Side-chain replacements in a minibinder against a bacterial TIGR01777 family protein

A lone cysteine sits in this site on a bacterial TIGR01777 family protein, at the end of a helix that also carries two prolines and two lysines. The site extends to a largely hydrophobic loop and helix, and to a loop with two adjacent arginines. All structures and outcomes described here came from computational prediction, and none was measured in an experiment.

Target sequence: MKIVITGATGFIGTPLSGLLICAGHHLTILTRALRRTASRSAHVQHVEWNPADEAGVVARVDGCDAVINLAGENIAARRWTKKQKEKILTSRVSATQCLVRSIQKAGVKPRVLISTSAMGYYGPRGDESLDETAPCGKGFLASTCKAWEAHAVRAEDFGVRVVRLRIGVVLGKGGGALEKMTPPFKCFLGGWLGSGEQWMSWIHLEDVVRLIDACLTNGNLKGPVNVTAPEPVTNKVFSIALAEALNRPCLMPVPSFALKVLFGEMADELLLKGQRVIPRKALDMGFEFRFPEIHGALESIFGVQQ

Starting binder sequence: DEEDDEEAQAFWDRWMAELSDLEDVIDRFLPRRGRGEGSDEELDEIFSRILSLFFSFYSFPFSFLAKHN

The predicted pose of the binder on its target:
């Protein structure tokens, strides 16, 4: 397939691009920061993404088989000031709008748009199990994901299959949540957050990539898709499992007030509350998770290397 | 307010930078110690840094709340 992809150099995008290249696809990577270290593969082209150059973006989308949109500002990069919230929202909405407008103007349209969303769509929840039919929740992330997905869905007006990836806490080396969570444990200061009873709907990075590939090739997958392992865990269970994988203690629970002082609003939405999300569509299609269970997943990431 | 947000963010950034540096030091030290290398002085310094990070992490939120109440 000829695939146009955004966010391809990020935490998910890098291994996804590798899988797609190995499968024989041709990638056009749209990036705002074109680097001199462009790929050596004959299957990969790096192109500067300038939303102001509409004709240039249309030219890249025209005649491609698929568009994969992974672009967006890191939601946990810093505290959620008014300015930071605006940046989180506009980085996602403007990127999605650009791609959908380019699809609209393309003479030969892609067959599929795979666009990211997040578990934040559901908002903070208790113990309720949530599949893809569950309604949008409340809060900053829920409203952001709602707007984000609404812009992606507009590509359906042009006959394009749209997959909205509601991605959980992605676990892997070299980025994601573990990059921030691991150092306290490695320094013997590990512990769960608040009560530890909040749910974490996690997924191994390899399974994220494999599920995106399945969405790319399976024409029957459309609409919202929960990208999460089948067995969510509580933060306490996760923290203990992480400590075990790192061969470190888990003795220092972090009080809720400390997290609220340090992280403000983000503490309540990302750290102290969560969602119990079930990947119903993936399970119904027969998708086989390589890492369905938290201990095996963390062992894969932090296991002894010879 | 914005000054409070900047203060908390600045503390967190410094704390995480120190933690990440200590993580690297520990990662290099433990294998050396297991081979009979790595001095007791290095171990003591690592322990001191762990304690410093522990106390600063917990004292900042209390100081912050007391200062802004």
């Amino acid at each position: 397939m000829k695939i146009v992809i955004t966010g391809a150099t990020g935490f998910i995008g890098t291994p996804l691009s590798g899988l797609l290249i190995c499968a024989g696809h041709h990638l056009t990577i749209l990036t705002r920061a074109l680097r001199r270290t462009a790929s050596r593969s004959a299957h990969v082209q790096h192109v500067e993404w300038n939303p102001a150059d509409e004709a240039g973006v249309v030219a890249r989308v025209d005649g491609c088989d698929a568009v994969i949109n992974l672009a967006g500002e890191n939601i946990a990069a810093r505290r959620w000031t008014k300015k930071q919230k605006e940046k989180i929202l506009t980085s996602r909405v403007s990127a999605t709008q650009c791609l959908v407008r380019s699809i609209q103007k393309a003479g030969v349209k892609p067959r599929v748009l795979i666009s990211t969303s997040a578990m934040g769509y559901y908002g903070p929840r208790g113990d309720e199990s949530l599949d893809e039919t569950a309604p949008c929740g409340k809060g900053f992330l829920a409203s952001t994901c709602k707007a984000w997905e609404a812009h992606a869905v507009r590509a359906e007006d042009f006959g394009v299959r749209v997959v909205r990836l509601r991605i959980g806490v992605v676990l892997g080396k070299g980025g994601g949540a573990l990059e921030k969570m691991t150092p306290p444990f490695k320094c013997f200061l590990g512990g769960w957050l608040g009560s530890g009873e909040q749910w974490m709907s996690w997924i191994h990075l390899e399974d994220v990539v494999r599920l995106i590939d399945a969405c790319l090739t399976n024409g029957n997958l459309k609409g919202p898709v929960n990208v999460t392992a089948p067995e969510p865990v509580t933060n306490k269970v996760f923290s203990i499992a992480l400590a075990e994988a790192l061969n470190r203690p888990c003795l220092m629970p972090v009080p809720s007030f400390a997290l609220k002082v340090l992280f403000g609003e983000m503490a309540d939405e990302l750290l102290l509350k969560g969602q119990r999300v079930i990947p119903r569509k993936a399970l119904d299609m027969g998708f086989e998770f390589r890492f369905p269970e938290i201990h095996g997943a963390l062992e894969s990431i932090f296991g002894v290397q010879q | 307010d914005e000054e409070d947000d900047e203060e908390a963010q600045a503390f967190w950034d410094r704390w995480m930078a120190e933690l990440s540096d200590l993580e690297d030091v520990i990662d290099r030290f433990l294998p050396r110690r297991g081979r009979g290398e790595g001095s007791d002085e290095e171990l003591d310094e690592i322990f001191s840094r762990i304690l410093s990070l522990f106390f600063s992490f917990y004292s900042f939120p209390f100081s912050f709340l007391a200062k802004h109440n």

The 69-residue binder met the target with two helices. Its first helix ran from target Arg79, past Leu262 and Phe263, to Lys186 and Cys187. Its second covered target Leu189 and the stretch from Met252 to Leu262. Below, residues numbered up to 69 belong to the binder and higher numbers to the target. Each variant was compared with its parent, the best design at that point.

1. W12V+E23M was predicted to be beneficial and became the parent. In the first helix, the smaller Val12 still lay against target Leu262 and Phe263, while Met23 kept the glutamate's contacts with Pro183 and Lys186. Binder Met16 also gained a contact with Lys180. Glu23 had formed no salt bridge, so an uncharged side chain may have suited the proline ring and the lysine's hydrocarbon stem, although neither replacement was tested alone.

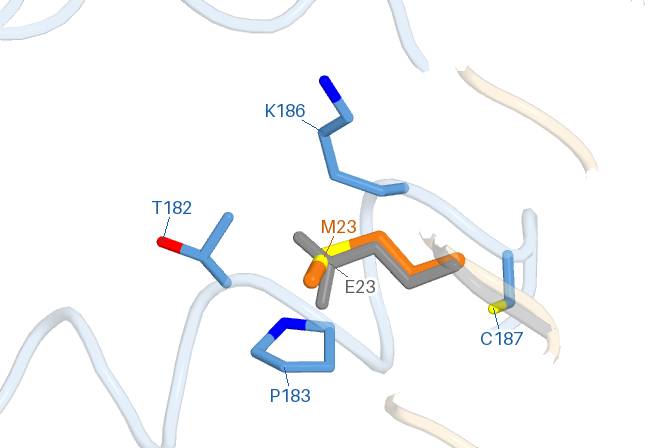
E23M, with the old side chain in gray, the new one in orange, and target Thr182, Pro183, Lys186 and Cys187 in blue. The close-ups each come from a single predicted structure, whose polar contacts are dashed; some don't hold up in repeat predictions, and the text doesn't count them.

2. D5W+I26W ranked far lower than the parent. Asp5 had formed a salt bridge with target Arg79 and touched Thr81, while Ile26, toward the other end of the first helix, had rested on Cys187 and Phe188. The variant could not be placed reliably on the target. Loss of the charge pair and crowding by the large indole rings were both plausible causes.

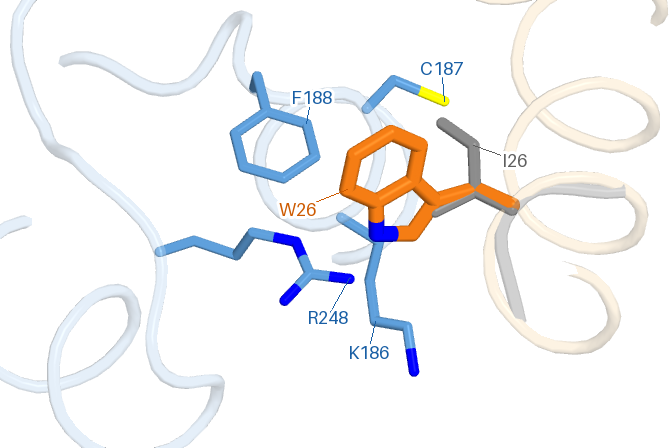
I26W near target Lys186, Cys187, Phe188 and Arg248, with the variant laid onto the parent's pose.

3. Q9M+L30W+L53I+Y58F was a poorer predicted binder. Gln9 had hydrogen-bonded to the backbone of target Arg79, and Tyr58 to that of Pro253. Met9 and Phe58 stayed in contact with the target but lacked the polar groups for those bonds. Trp30 and Ile53 reached Phe188 and Leu189, respectively, where the leucines had only grazed the target. The added packing apparently did not make up for what was lost.

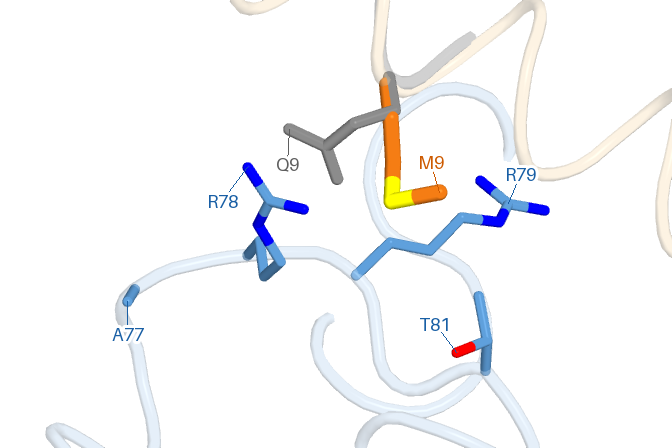
Q9M beside target Ala77, Arg78, Arg79 and Thr81.

4. D27Y+I50L was predicted to be strongly deleterious. Asp27 had paired with target Lys186, whereas Tyr27 found no lasting partner. In the second helix, Leu50 kept the contact with Leu189 and added Cys187, but binder Met16 lost Lys180 and Phe54 lost Leu189. The missing salt bridge was a likely cost, possibly compounded by the disturbed packing.

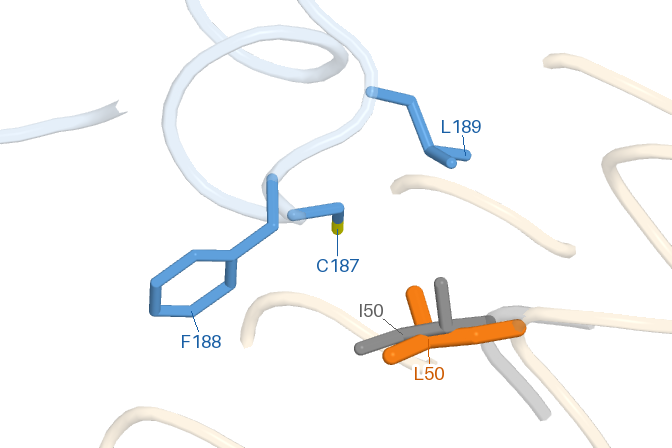
I50L beside target Cys187, Phe188 and Leu189.

5. D5I+F64W was predicted to bind much more weakly. Ile5 still touched target Thr81 but could not form the salt bridge with Arg79. Trp64, late in the second helix, lay on Val261 as the phenylalanine had, so its extra bulk reached nothing new. Elsewhere, Asp27 gained packing against Lys186 and Pro61 against Leu262, while Met16 lost Lys180. The result again suggested a role for the acid at position 5, without isolating it.

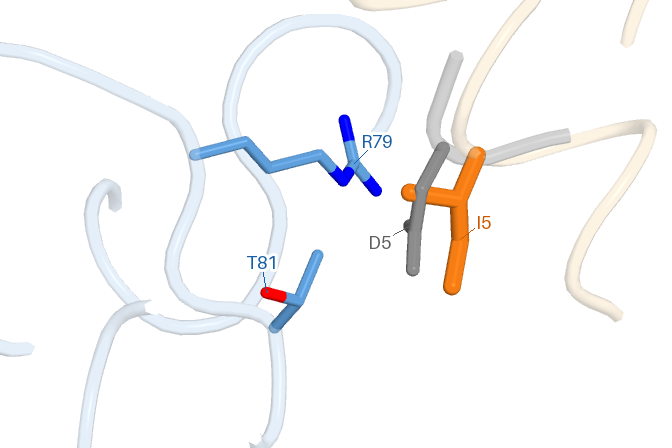
D5I beside target Arg79 and Thr81.

6. F11L+I26G+F62Y+F64Y ranked far below the parent. The three phenylalanines had covered target Leu262, Phe257 and Val261, respectively, and Ile26 had covered Cys187 and Phe188. No dependable arrangement of the complex emerged. Glycine removes a side chain and tends to destabilize helices, and tyrosine brings a hydroxyl to a nonpolar surface, so several replacements could have contributed.

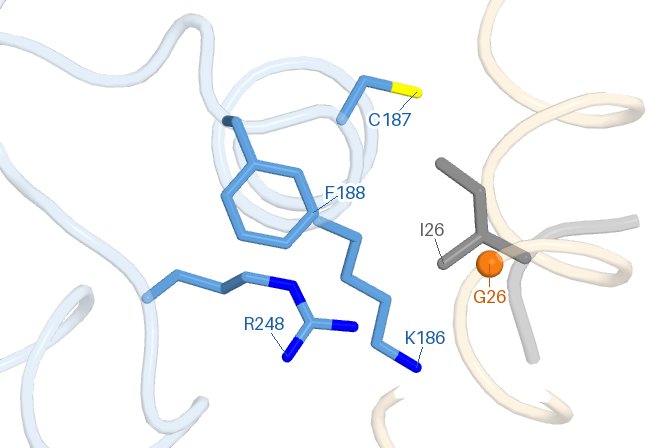
I26G near target Lys186, Cys187, Phe188 and Arg248.

7. D13H+M16L+L22N+D27N was predicted to be severely damaging. In the parent's first helix, Asp13 had only brushed target Arg78, but Met16 had touched Lys180, Leu22 had lain against Cys187, and Asp27 had paired with Lys186. The variant's position on the target was uncertain. Its asparagines may have hurt in different ways, one by putting a polar amide at a hydrophobic contact and the other by removing a charge.

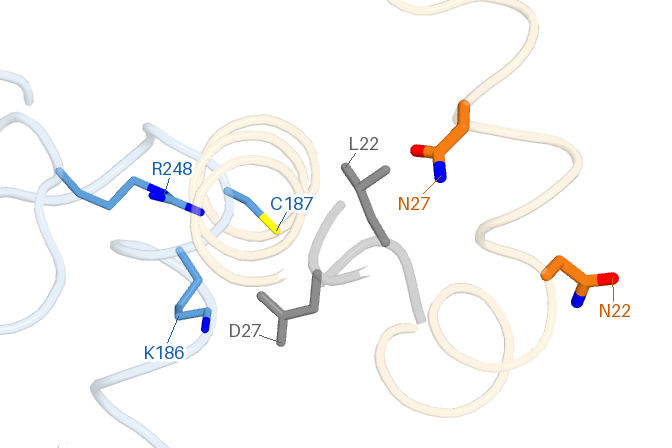
D27N+L22N near target Lys186, Cys187 and Arg248, with the variant superimposed on the parent's pose.

8. M16I+I26M was predicted to bind more weakly. Met26 preserved the contacts with target Cys187 and Phe188, but Ile16 no longer met Lys180 or held any other contact. The shorter, beta-branched isoleucine may have lacked the reach of methionine, though a cost from the more flexible side chain at position 26 could not be excluded.

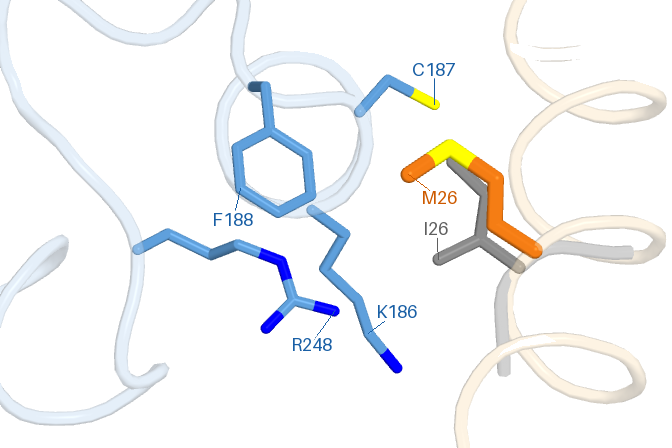
I26M beside target Lys186, Cys187, Phe188 and Arg248.

9. Q9Y+I50V was a far poorer predicted binder. Gln9 had fitted against target Arg78 and Arg79, hydrogen-bonding to the latter's backbone, and Ile50 had rested on Leu189. The modelled complex was too uncertain to show new contacts. A rigid aromatic ring might not reproduce the glutamine's bond, and valine offered Leu189 one carbon fewer.

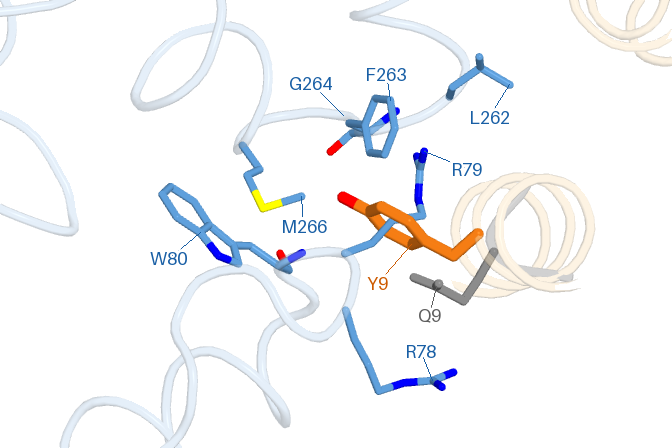
Q9Y overlaid on the parent's pose, among target residues including Arg78, Arg79, Trp80, Leu262 and Phe263.

10. A8D+L65F was predicted to be highly deleterious. Ala8 had sat against target Arg79, and Leu65 against Val261. Although an aspartate near an arginine might look attractive, the variant had no trustworthy placement. Aspartate favors helices less than alanine does, and phenylalanine needs more room than leucine, but the contacts did not settle the cause.

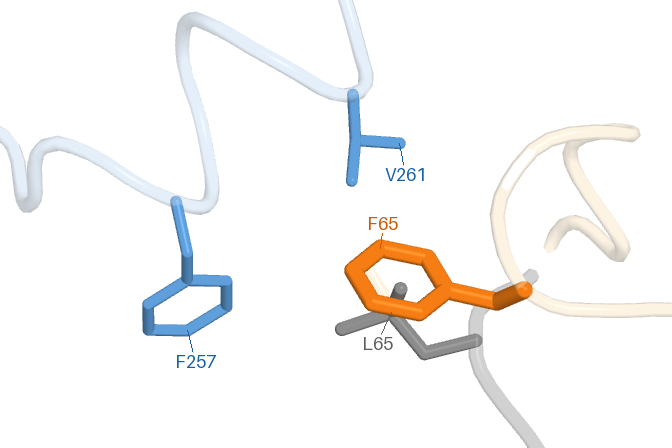
L65F near target Phe257 and Val261.

11. D5E+M16R ranked lower. Glu5 retained the salt bridge with target Arg79 but gave up Thr81. Arg16 reached Phe263, yet it also put a positive charge close to Lys180, where the neutral methionine had packed. Repulsion between these like charges was a reasonable explanation, though the longer acid may also have mattered.

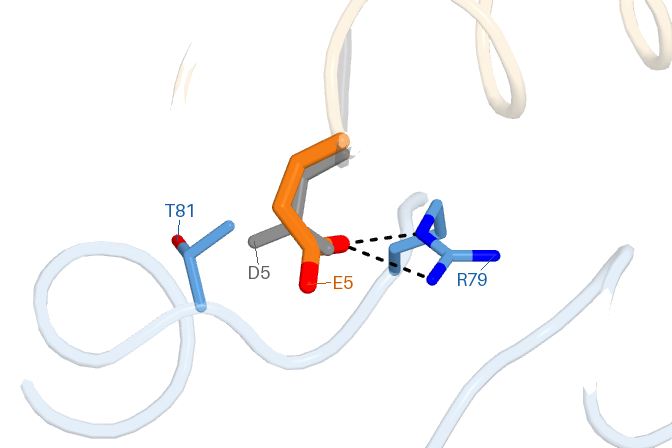
D5E beside target Arg79 and Thr81.

12. P61V+F62I was predicted to bind more tightly and replaced variant 1 as the parent. Val61 kept the proline's contacts with target Phe257, Ala258 and Val261 and added Leu262. Ile62 lost the contact with Phe257, Phe54 lost Met252, and Tyr58 lost its hydrogen bond to Pro253, which was therefore not essential. Replacing proline restores a backbone amide hydrogen, and a more regular second helix may have outweighed these losses.

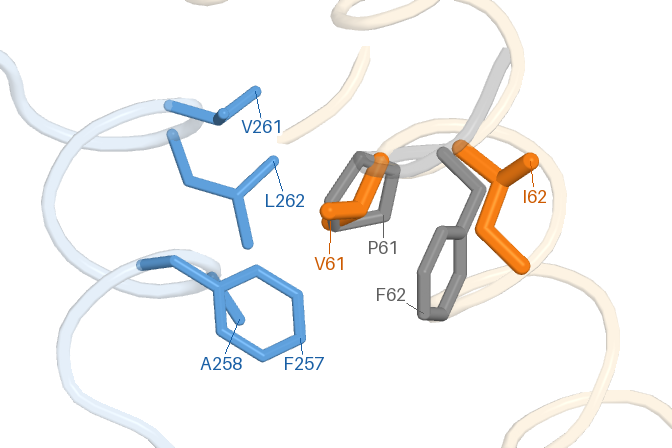
P61V+F62I beside target Phe257, Ala258, Val261 and Leu262.

13. A8I+Q9W+I50T+Y58W ranked far lower than its new parent. Ala8 and Gln9 had fitted against the target's arginine loop, Ile50 against Leu189, and Tyr58 against Pro255. No reliable binding geometry was found. Added bulk at three positions and a polar threonine facing a leucine were all possible liabilities.

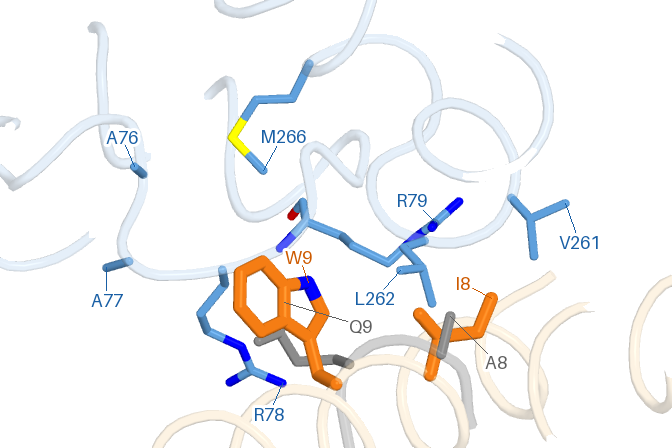
Q9W+A8I laid onto the parent's pose, near target residues including Ala77, Arg78, Arg79 and Leu262.

14. V12W+L19A+M23A+I62F was predicted to be advantageous and was kept. The restored Trp12 contacted target Leu262 and Phe263, as valine had, and the restored Phe62 regained Phe257. Ala19 only skimmed Pro183 and Cys187 and lost Pro184, while Ala23 kept Lys186 alone. Val61 also lost Leu262. However, binder Trp15 now packed against Pro184, Met16 against Pro183, and Asp27 against Lys186. The alanines may have let the first helix settle closer, but their effect could not be separated from that of the returning aromatic rings.

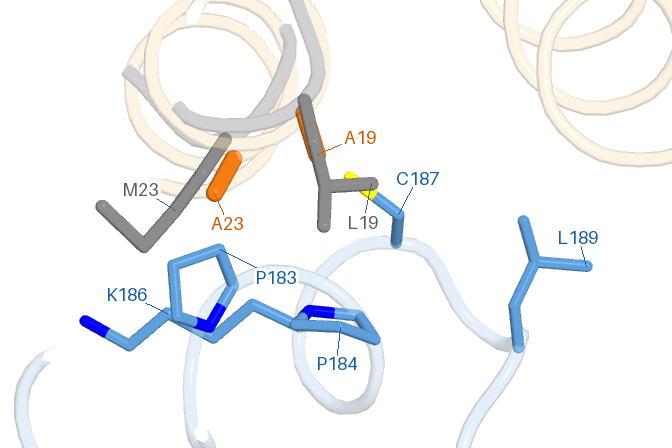
M23A+L19A beside target Pro183, Pro184, Lys186, Cys187 and Leu189.

Variant 14 was the best design overall and ranked far higher than the start, with a confidently predicted interface. Because positions 12 and 62 had reverted, its net replacements were L19A+E23A+P61V.

Final binder sequence: DEEDDEEAQAFWDRWMAEASDLADVIDRFLPRRGRGEGSDEELDEIFSRILSLFFSFYSFVFSFLAKHN

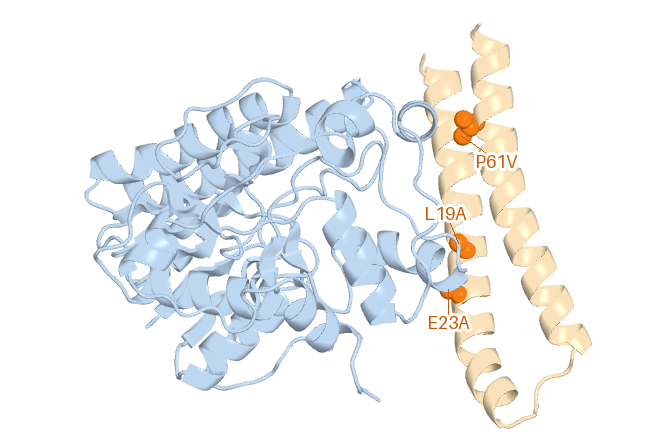
The final complex, with the target in pale blue, the binder in pale orange, and side chains that differ from the start as orange spheres.

Taken together, the predictions favored a hydrophobic binding face with polar anchors toward both ends of the first helix. At one end, Asp5 paired with target Arg79, accompanied by a small Ala8 and a hydrogen-bonding Gln9. At the other, Asp27 paired with Lys186 and, in the final model, Arg248. Between them, the preferred design placed aromatic Phe11 and Trp12 on target Leu262, Trp15 and a long, neutral Met16 by the target's helical prolines, and aliphatic Leu22 and Ile26 on Cys187. Alanine sufficed at positions 19 and 23.

On the second helix, the predictions favored nonpolar Ile50, Leu53 and Phe54 around target Leu189. The stretch from Val254 to Leu262 was covered by aromatic residues at positions 57, 58, 60, 62 and 64, together with Leu65 and a valine in place of proline at 61. Disfavored variants removed the acids at 5 or 27, enlarged positions 8 or 9, put a positive charge at 16, made 22 or 50 polar, or replaced Ile26. Since every variant combined replacements, these preferences for individual positions remain inferences.